A minibinder against an Actinomycetes phosphoribosyltransferase domain-containing protein

Target sequence: MEPSSTSPLRADRPGPLFLTWDDLTTATATLAHQVVAAEVPQVVVGIVRGGMIPAAWLAHRLAIRDVRTVEVTRTTSDGINAAKSTVPIVRNPASLGDLTGLDVLLVDDIAGSGVTLAHTARMIHDLGPARVRTAVLAVNRANWTQSSDPHRDIDYIASLTDTWVVFPWEEQHER

Starting minibinder: KRRRDDDDDEFELLTLEEADEFLKELLKEFWRAVKNDDGDTEYAIKKFRKVIKELNEFADRLNQ

All structures were predicted, and every binding outcome was computed from their interfaces rather than measured.

(1) The starting design, the first incumbent, received K24→E, L27→F, V34→E and A44→I, and predicted binding was sharply reduced. In binder helix 1, position 24 traded a salt bridge to target D22 and packing on W57 for contact with W21. F27 extended the leucine's contacts with target I53 and W57 to W21 and A56. E34 replaced a backbone hydrogen bond to target R49 with a salt bridge, and I44 packed against the same arginine. Reversing the charge near an aspartate may have been costly, but no replacement was isolated.

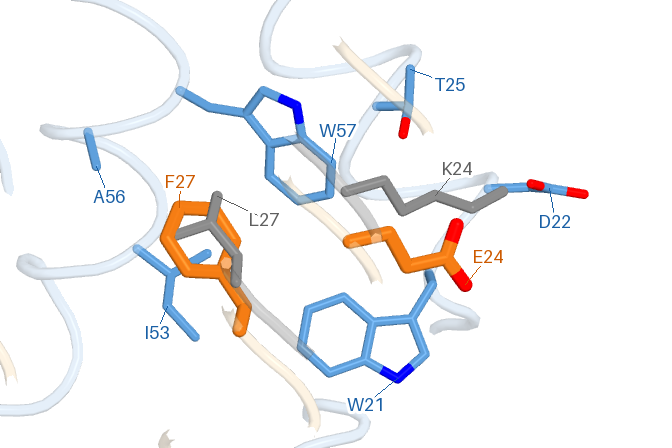
L27→F and K24→E near target W21, D22, I53 and W57, with old side chains gray, new ones orange and target residues blue. Dashes in these pictures mark polar contacts in a single prediction; the discussion ignores those that don't recur across predictions.

(2) L23→F, K24→R, L27→I and N56→K together ranked far worse, and no reliable complex was obtained. Binder L23 had rested on target W57 and H60, and L27 on I53 and W57. Both stayed hydrophobic, so their shape may have mattered, although the changes at 24 and 56 could equally have been responsible.

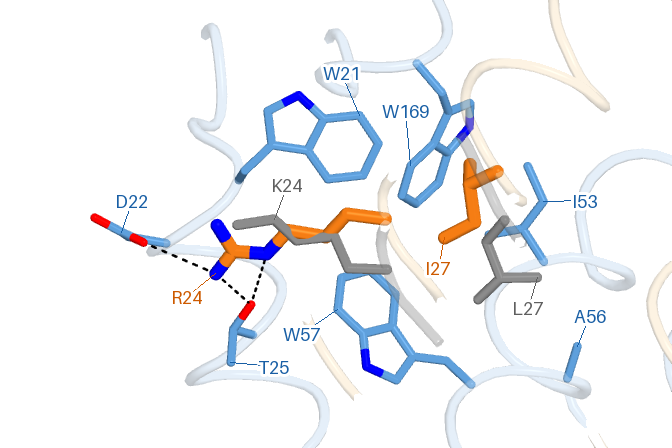
L27→I and K24→R beside target W21, D22, I53 and W57.

(3) The mutant carrying K28→G, N36→Y, F48→L and N56→Q was predicted to bind much more weakly, and its placement was uncertain. Glycine removed the side chain that had touched target W21, and it tends to destabilize helices. In binder helix 2, F48 had covered target M52, A56, V67 and T69, a largely nonpolar patch that the smaller leucine might fill less well.

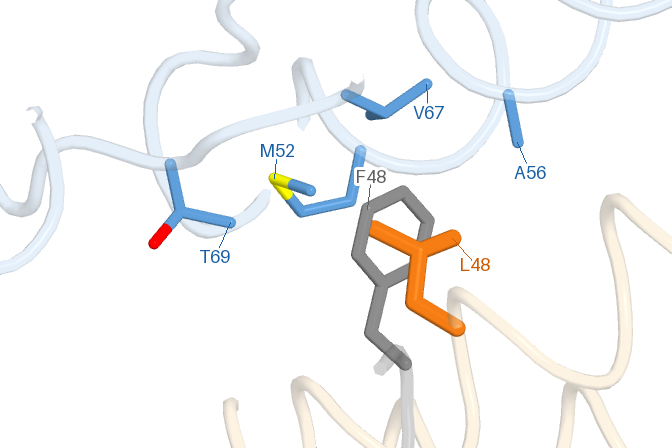
F48→L with target M52, A56, V67 and T69.

(4) Pairing K24→D with T41→N was computed to be strongly unfavorable and left the binding mode unresolved. Aspartate put a short, negative side chain where binder K24 had paired with target D22 and lain against W57. Asparagine lacked the methyl group that may have helped binder T41 pack against target V48 and E71.

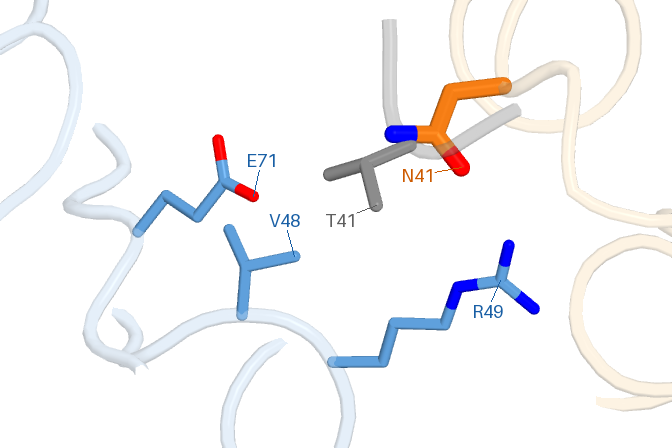
T41→N, laid onto the earlier design's pose, near target V48, R49 and E71.

(5) With A19→T and K24→Y, predicted binding was essentially unchanged, and the incumbent stayed. Binder T19 packed against target H60, which alanine had only grazed. Y24 gave up the lysine's contacts with target D22 and W57 and settled against W21. The salt bridge therefore appeared dispensable, at least in this combination.

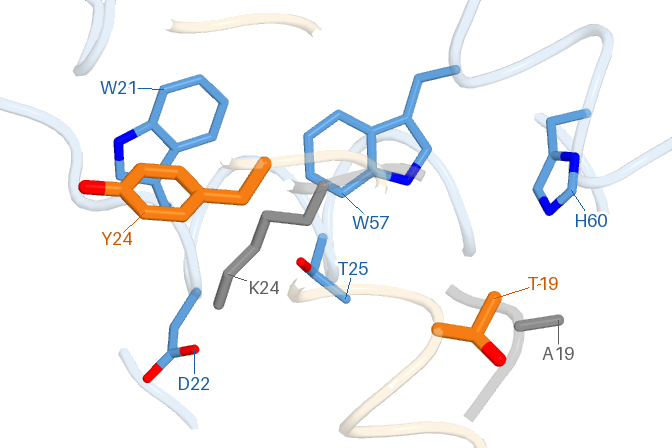
K24→Y and A19→T with target W21, D22, W57 and H60.

(6) L23→Q with W31→Y was predicted to weaken binding. Binder Q23 still touched target W57 and H60, while Y31 kept I53 and W169 but exchanged R49 for E170. Binder D40 gained a backbone hydrogen bond to target R49, and L55 reached H60. A more polar residue at 23 and a smaller ring at 31 may have covered the hydrophobic surface less effectively.

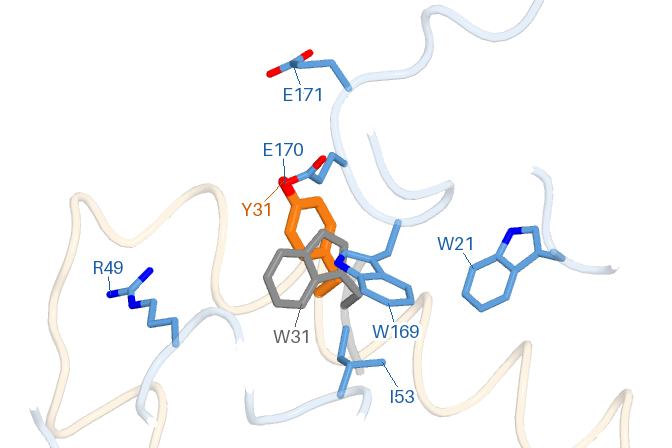
W31→Y near target R49, I53, W169 and E170.

(7) Combining L23→E, V34→H, L55→F and F58→Y greatly reduced predicted binding. Binder E23 added hydrogen bonds to target W57 and H60 and a salt bridge to R61. H34 hydrogen-bonded to target R49, which lost its contact with binder W31. F55 and Y58, at sites previously on the fringe, both packed against target H60. These gains did not explain the result, though partly burying a charge in place of L23 may have cost more than its new bonds returned.

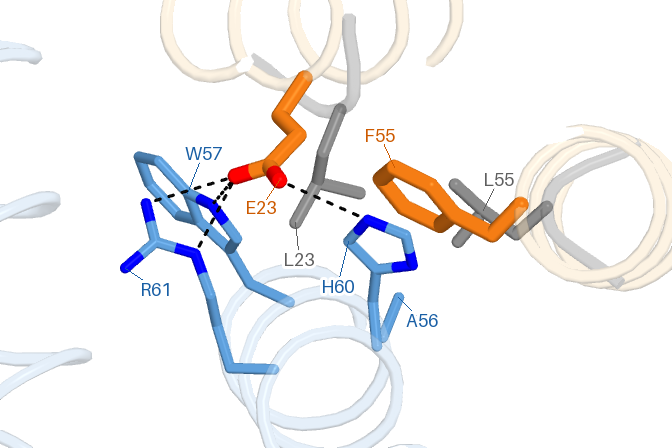
L23→E and L55→F with target A56, W57, H60 and R61.

(8) The K24→D, T41→D mutant ranked far below the incumbent and could not be placed reliably. Carboxylates now occupied binder positions that had faced target D22 and E71, making repulsion plausible. However, mutant 4 had also fared poorly with a neutral residue at 41, so the shared D24 or the loss of threonine might have sufficed.

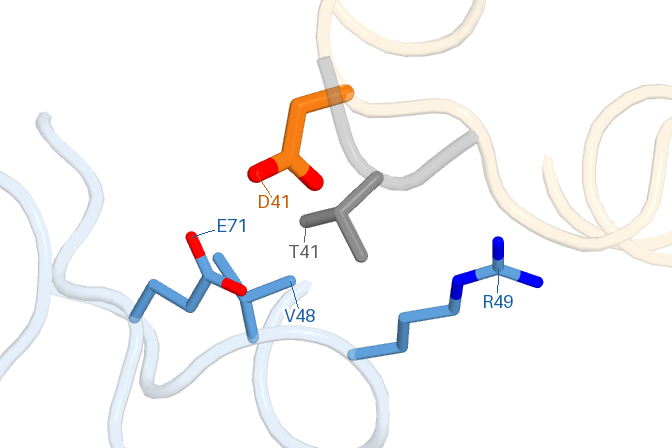
T41→D, laid onto the earlier design's pose, near target V48, R49 and E71.

(9) Introducing L23→H, T41→R, N56→W and F58→Y was computed to be highly unfavorable, with no dependable complex. Binder N56 had hydrogen-bonded to the backbone of target loop residue R65, an interaction the bulky tryptophan was unlikely to reproduce. The packing residues L23 and T41 were lost at the same time, leaving the cause open.

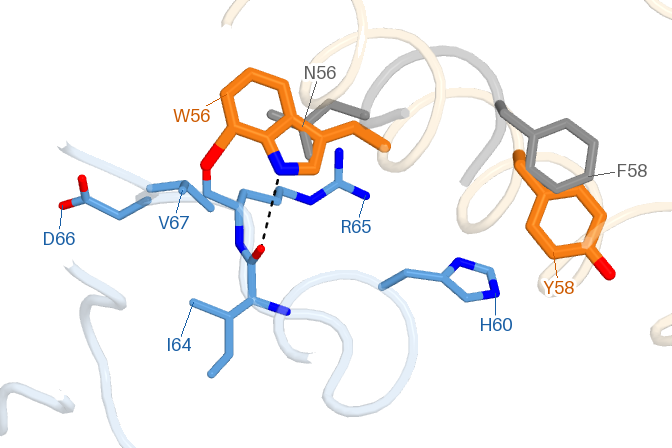
N56→W and F58→Y near target H60, I64, R65 and V67.

(10) Predicted binding fell steeply with D20→E, K35→Y, I52→F and N56→D, and the binder's position became uncertain. Binder I52 had fitted against target A56 and V67, where a ring might have been too large. D56 lacked the amide that could donate a hydrogen bond to the target R65 backbone, while E20 lengthened the acid that had paired with target R61.

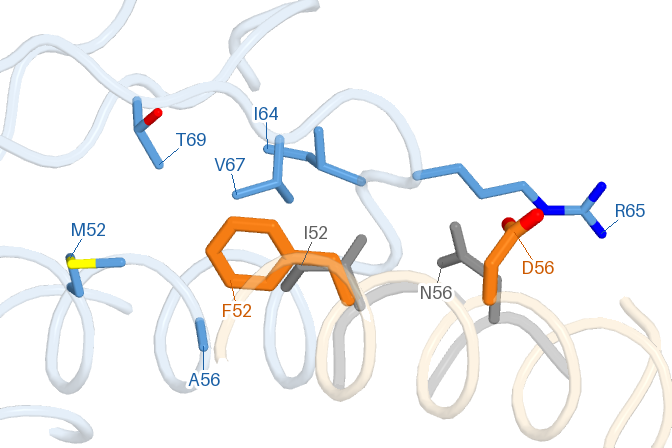
I52→F and N56→D with target A56, R65 and V67.

(11) E18→A, A19→L, D38→P and N56→Q were together predicted to strengthen binding, and this mutant became the incumbent. Binder L19 packed against target H60, and Q56 preserved the hydrogen bond to the R65 backbone. A18 made no stable contact, and P38, in the binder loop, only brushed target R49. Binder D20 gained a hydrogen bond to target H60 and L27 reached W21, while W31 left I53. Better coverage of the histidine may have helped, although no replacement could be credited alone. Q56 was evidently compatible with the interface, suggesting that other changes had hurt mutant 3.

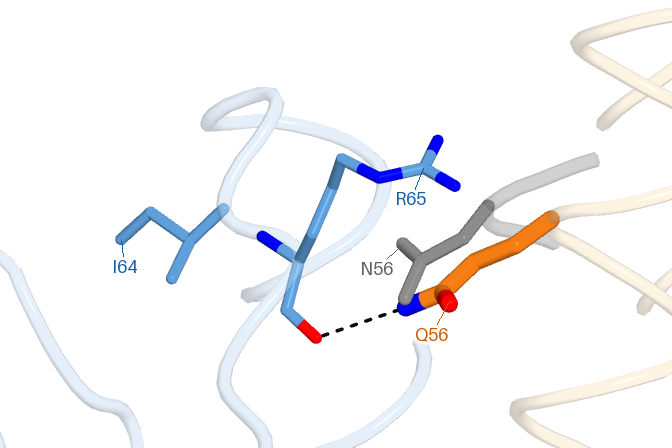
N56→Q beside target I64 and R65.

(12) P38→L with I45→L ranked far worse than the new incumbent. Binder position 38 remained marginal, but position 45 moved from target V48 and M52 to T69, and binder T41 also lost V48. Isoleucine's branching may have suited this patch better, or removing proline may have altered the loop leading into helix 2.

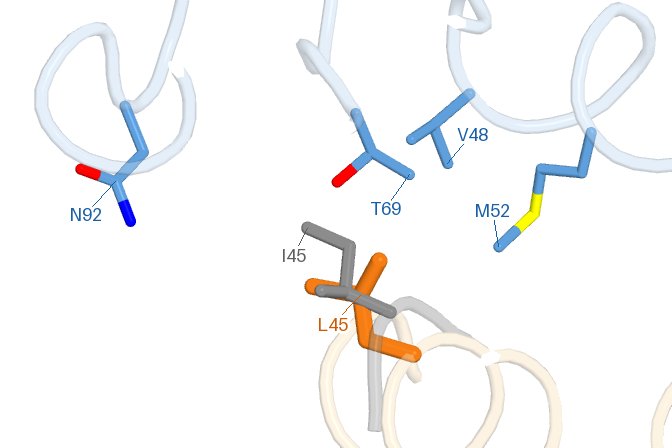
I45→L with target V48, M52 and T69.

(13) Although chemically modest, D20→E and K24→Q were predicted to weaken binding severely, and no reliable arrangement emerged. In the incumbent, binder D20 packed on target W57, hydrogen-bonded to H60 and paired with R61, while K24 lay against W21 and W57. An extra methylene at 20 may have disturbed that network, as might have happened in mutant 10, but neither mutant tested it alone.

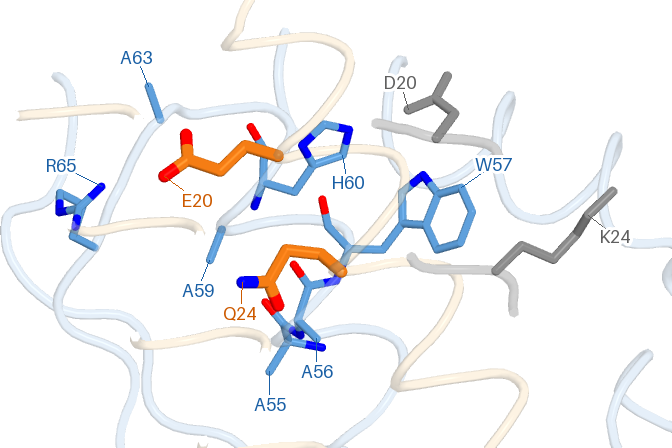
D20→E and K24→Q, laid onto the earlier design's pose, with target A56, W57, H60 and R65.

(14) A large loss of predicted binding followed L19→T, D20→R, A44→V and D60→T. Binder R20 packed on target T25 and W57 but lacked the aspartate's bonds to H60 and R61, and T60 lost the salt bridge to target R65. T19 still touched target H60, V44 added target R49 to its M52 contact, and binder T41 left V48. Removing the acidic partners of both R61 and R65 seemed the likeliest cause.

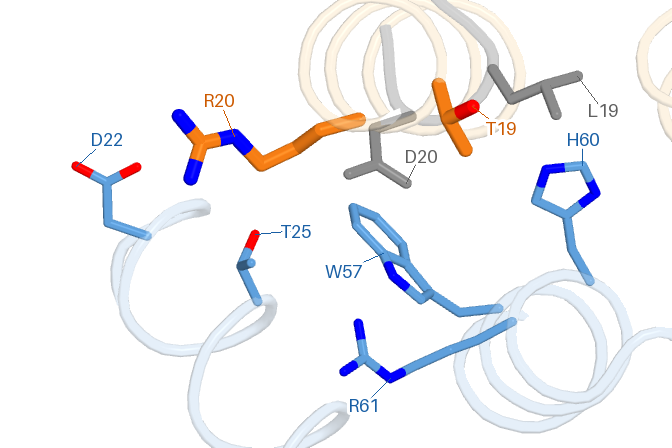
D20→R and L19→T near target T25, W57, H60 and R61.

(15) The replacements L19→H, V34→N, F48→E and Q56→R were computed to be very unfavorable, and the complex was poorly defined. Glutamate placed a charge where binder F48 had covered target M52, A56, V67 and T69, probably at a high cost in lost hydration. R56 also brought a positive charge to the site facing target R65.

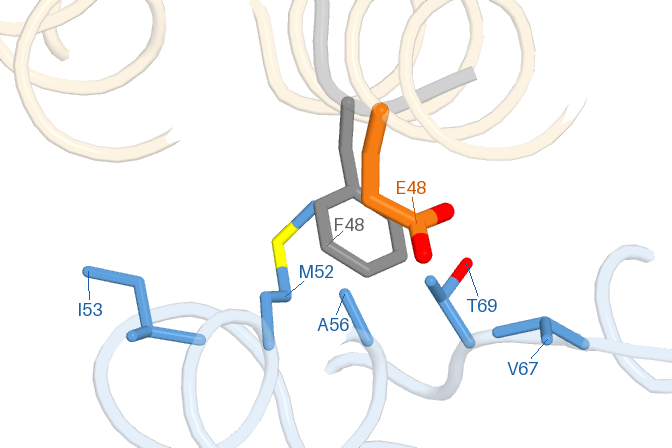
F48→E with target M52, I53, A56, V67 and T69.

(16) With R49→N and L55→D in binder helix 2, predicted binding was improved, and the mutant replaced the incumbent. Neither arginine nor asparagine at binder position 49 made a stable target contact. D55 retained the leucine's packing on target H60 and added a hydrogen bond, while binder L19 lost H60 and T41 lost V48. The new bond to histidine was a plausible source of the gain, though an indirect effect of N49 was not excluded.

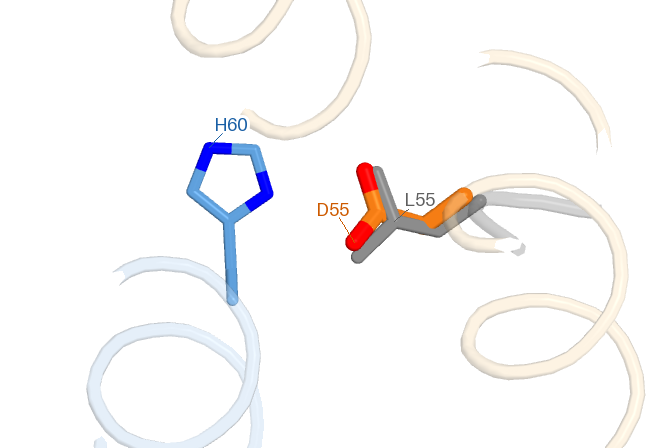
L55→D beside target H60.

Mutant 16 was the best design overall and ranked better than the start, with a confidently predicted interface. It carried E18→A, A19→L, D38→P, R49→N, L55→D and N56→Q.

Final sequence: KRRRDDDDDEFELLTLEALDEFLKELLKEFWRAVKNDPGDTEYAIKKFNKVIKEDQEFADRLNQ

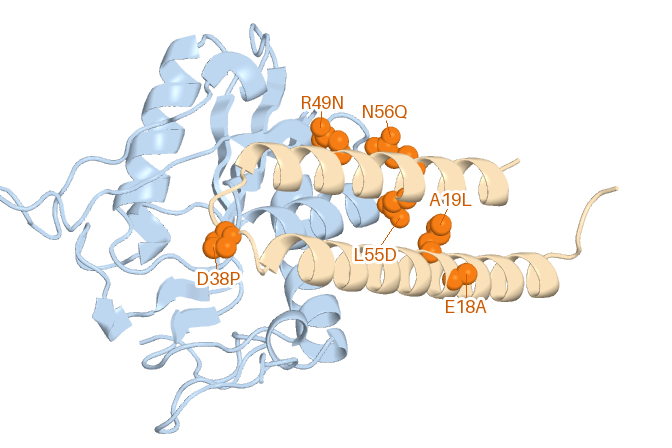
The final complex, with the target pale blue, the binder pale orange and side chains differing from the start as orange spheres.

Overall, the predictions favored a hydrophobic center spread over both binder helices. In helix 1, L23, L27 and F30 covered target I53, W57 and H60, and the large ring of W31 met target R49 and W169. Binder K24 and K28 packed against the target's W21/W57 surface, with tyrosine also tolerated at 24. In helix 2, aromatic F48 and branched I45 and I52 covered target V48, M52, A56, V67 and T69.

Around this center, the predictions favored well-placed polar groups: binder D20 for target H60 and R61, D55 for H60, D60 for R65, an amide at 56 for the R65 backbone, and T41 for E71. Binder V34 and D37 made backbone hydrogen bonds to target R49.

They disfavored mutants with charges at binder 23 or 48, acids at 24, replacements of D20 or T41, or reshaped central side chains, even when new contacts appeared. Because every mutant combined replacements, these preferences for individual positions remained inferences.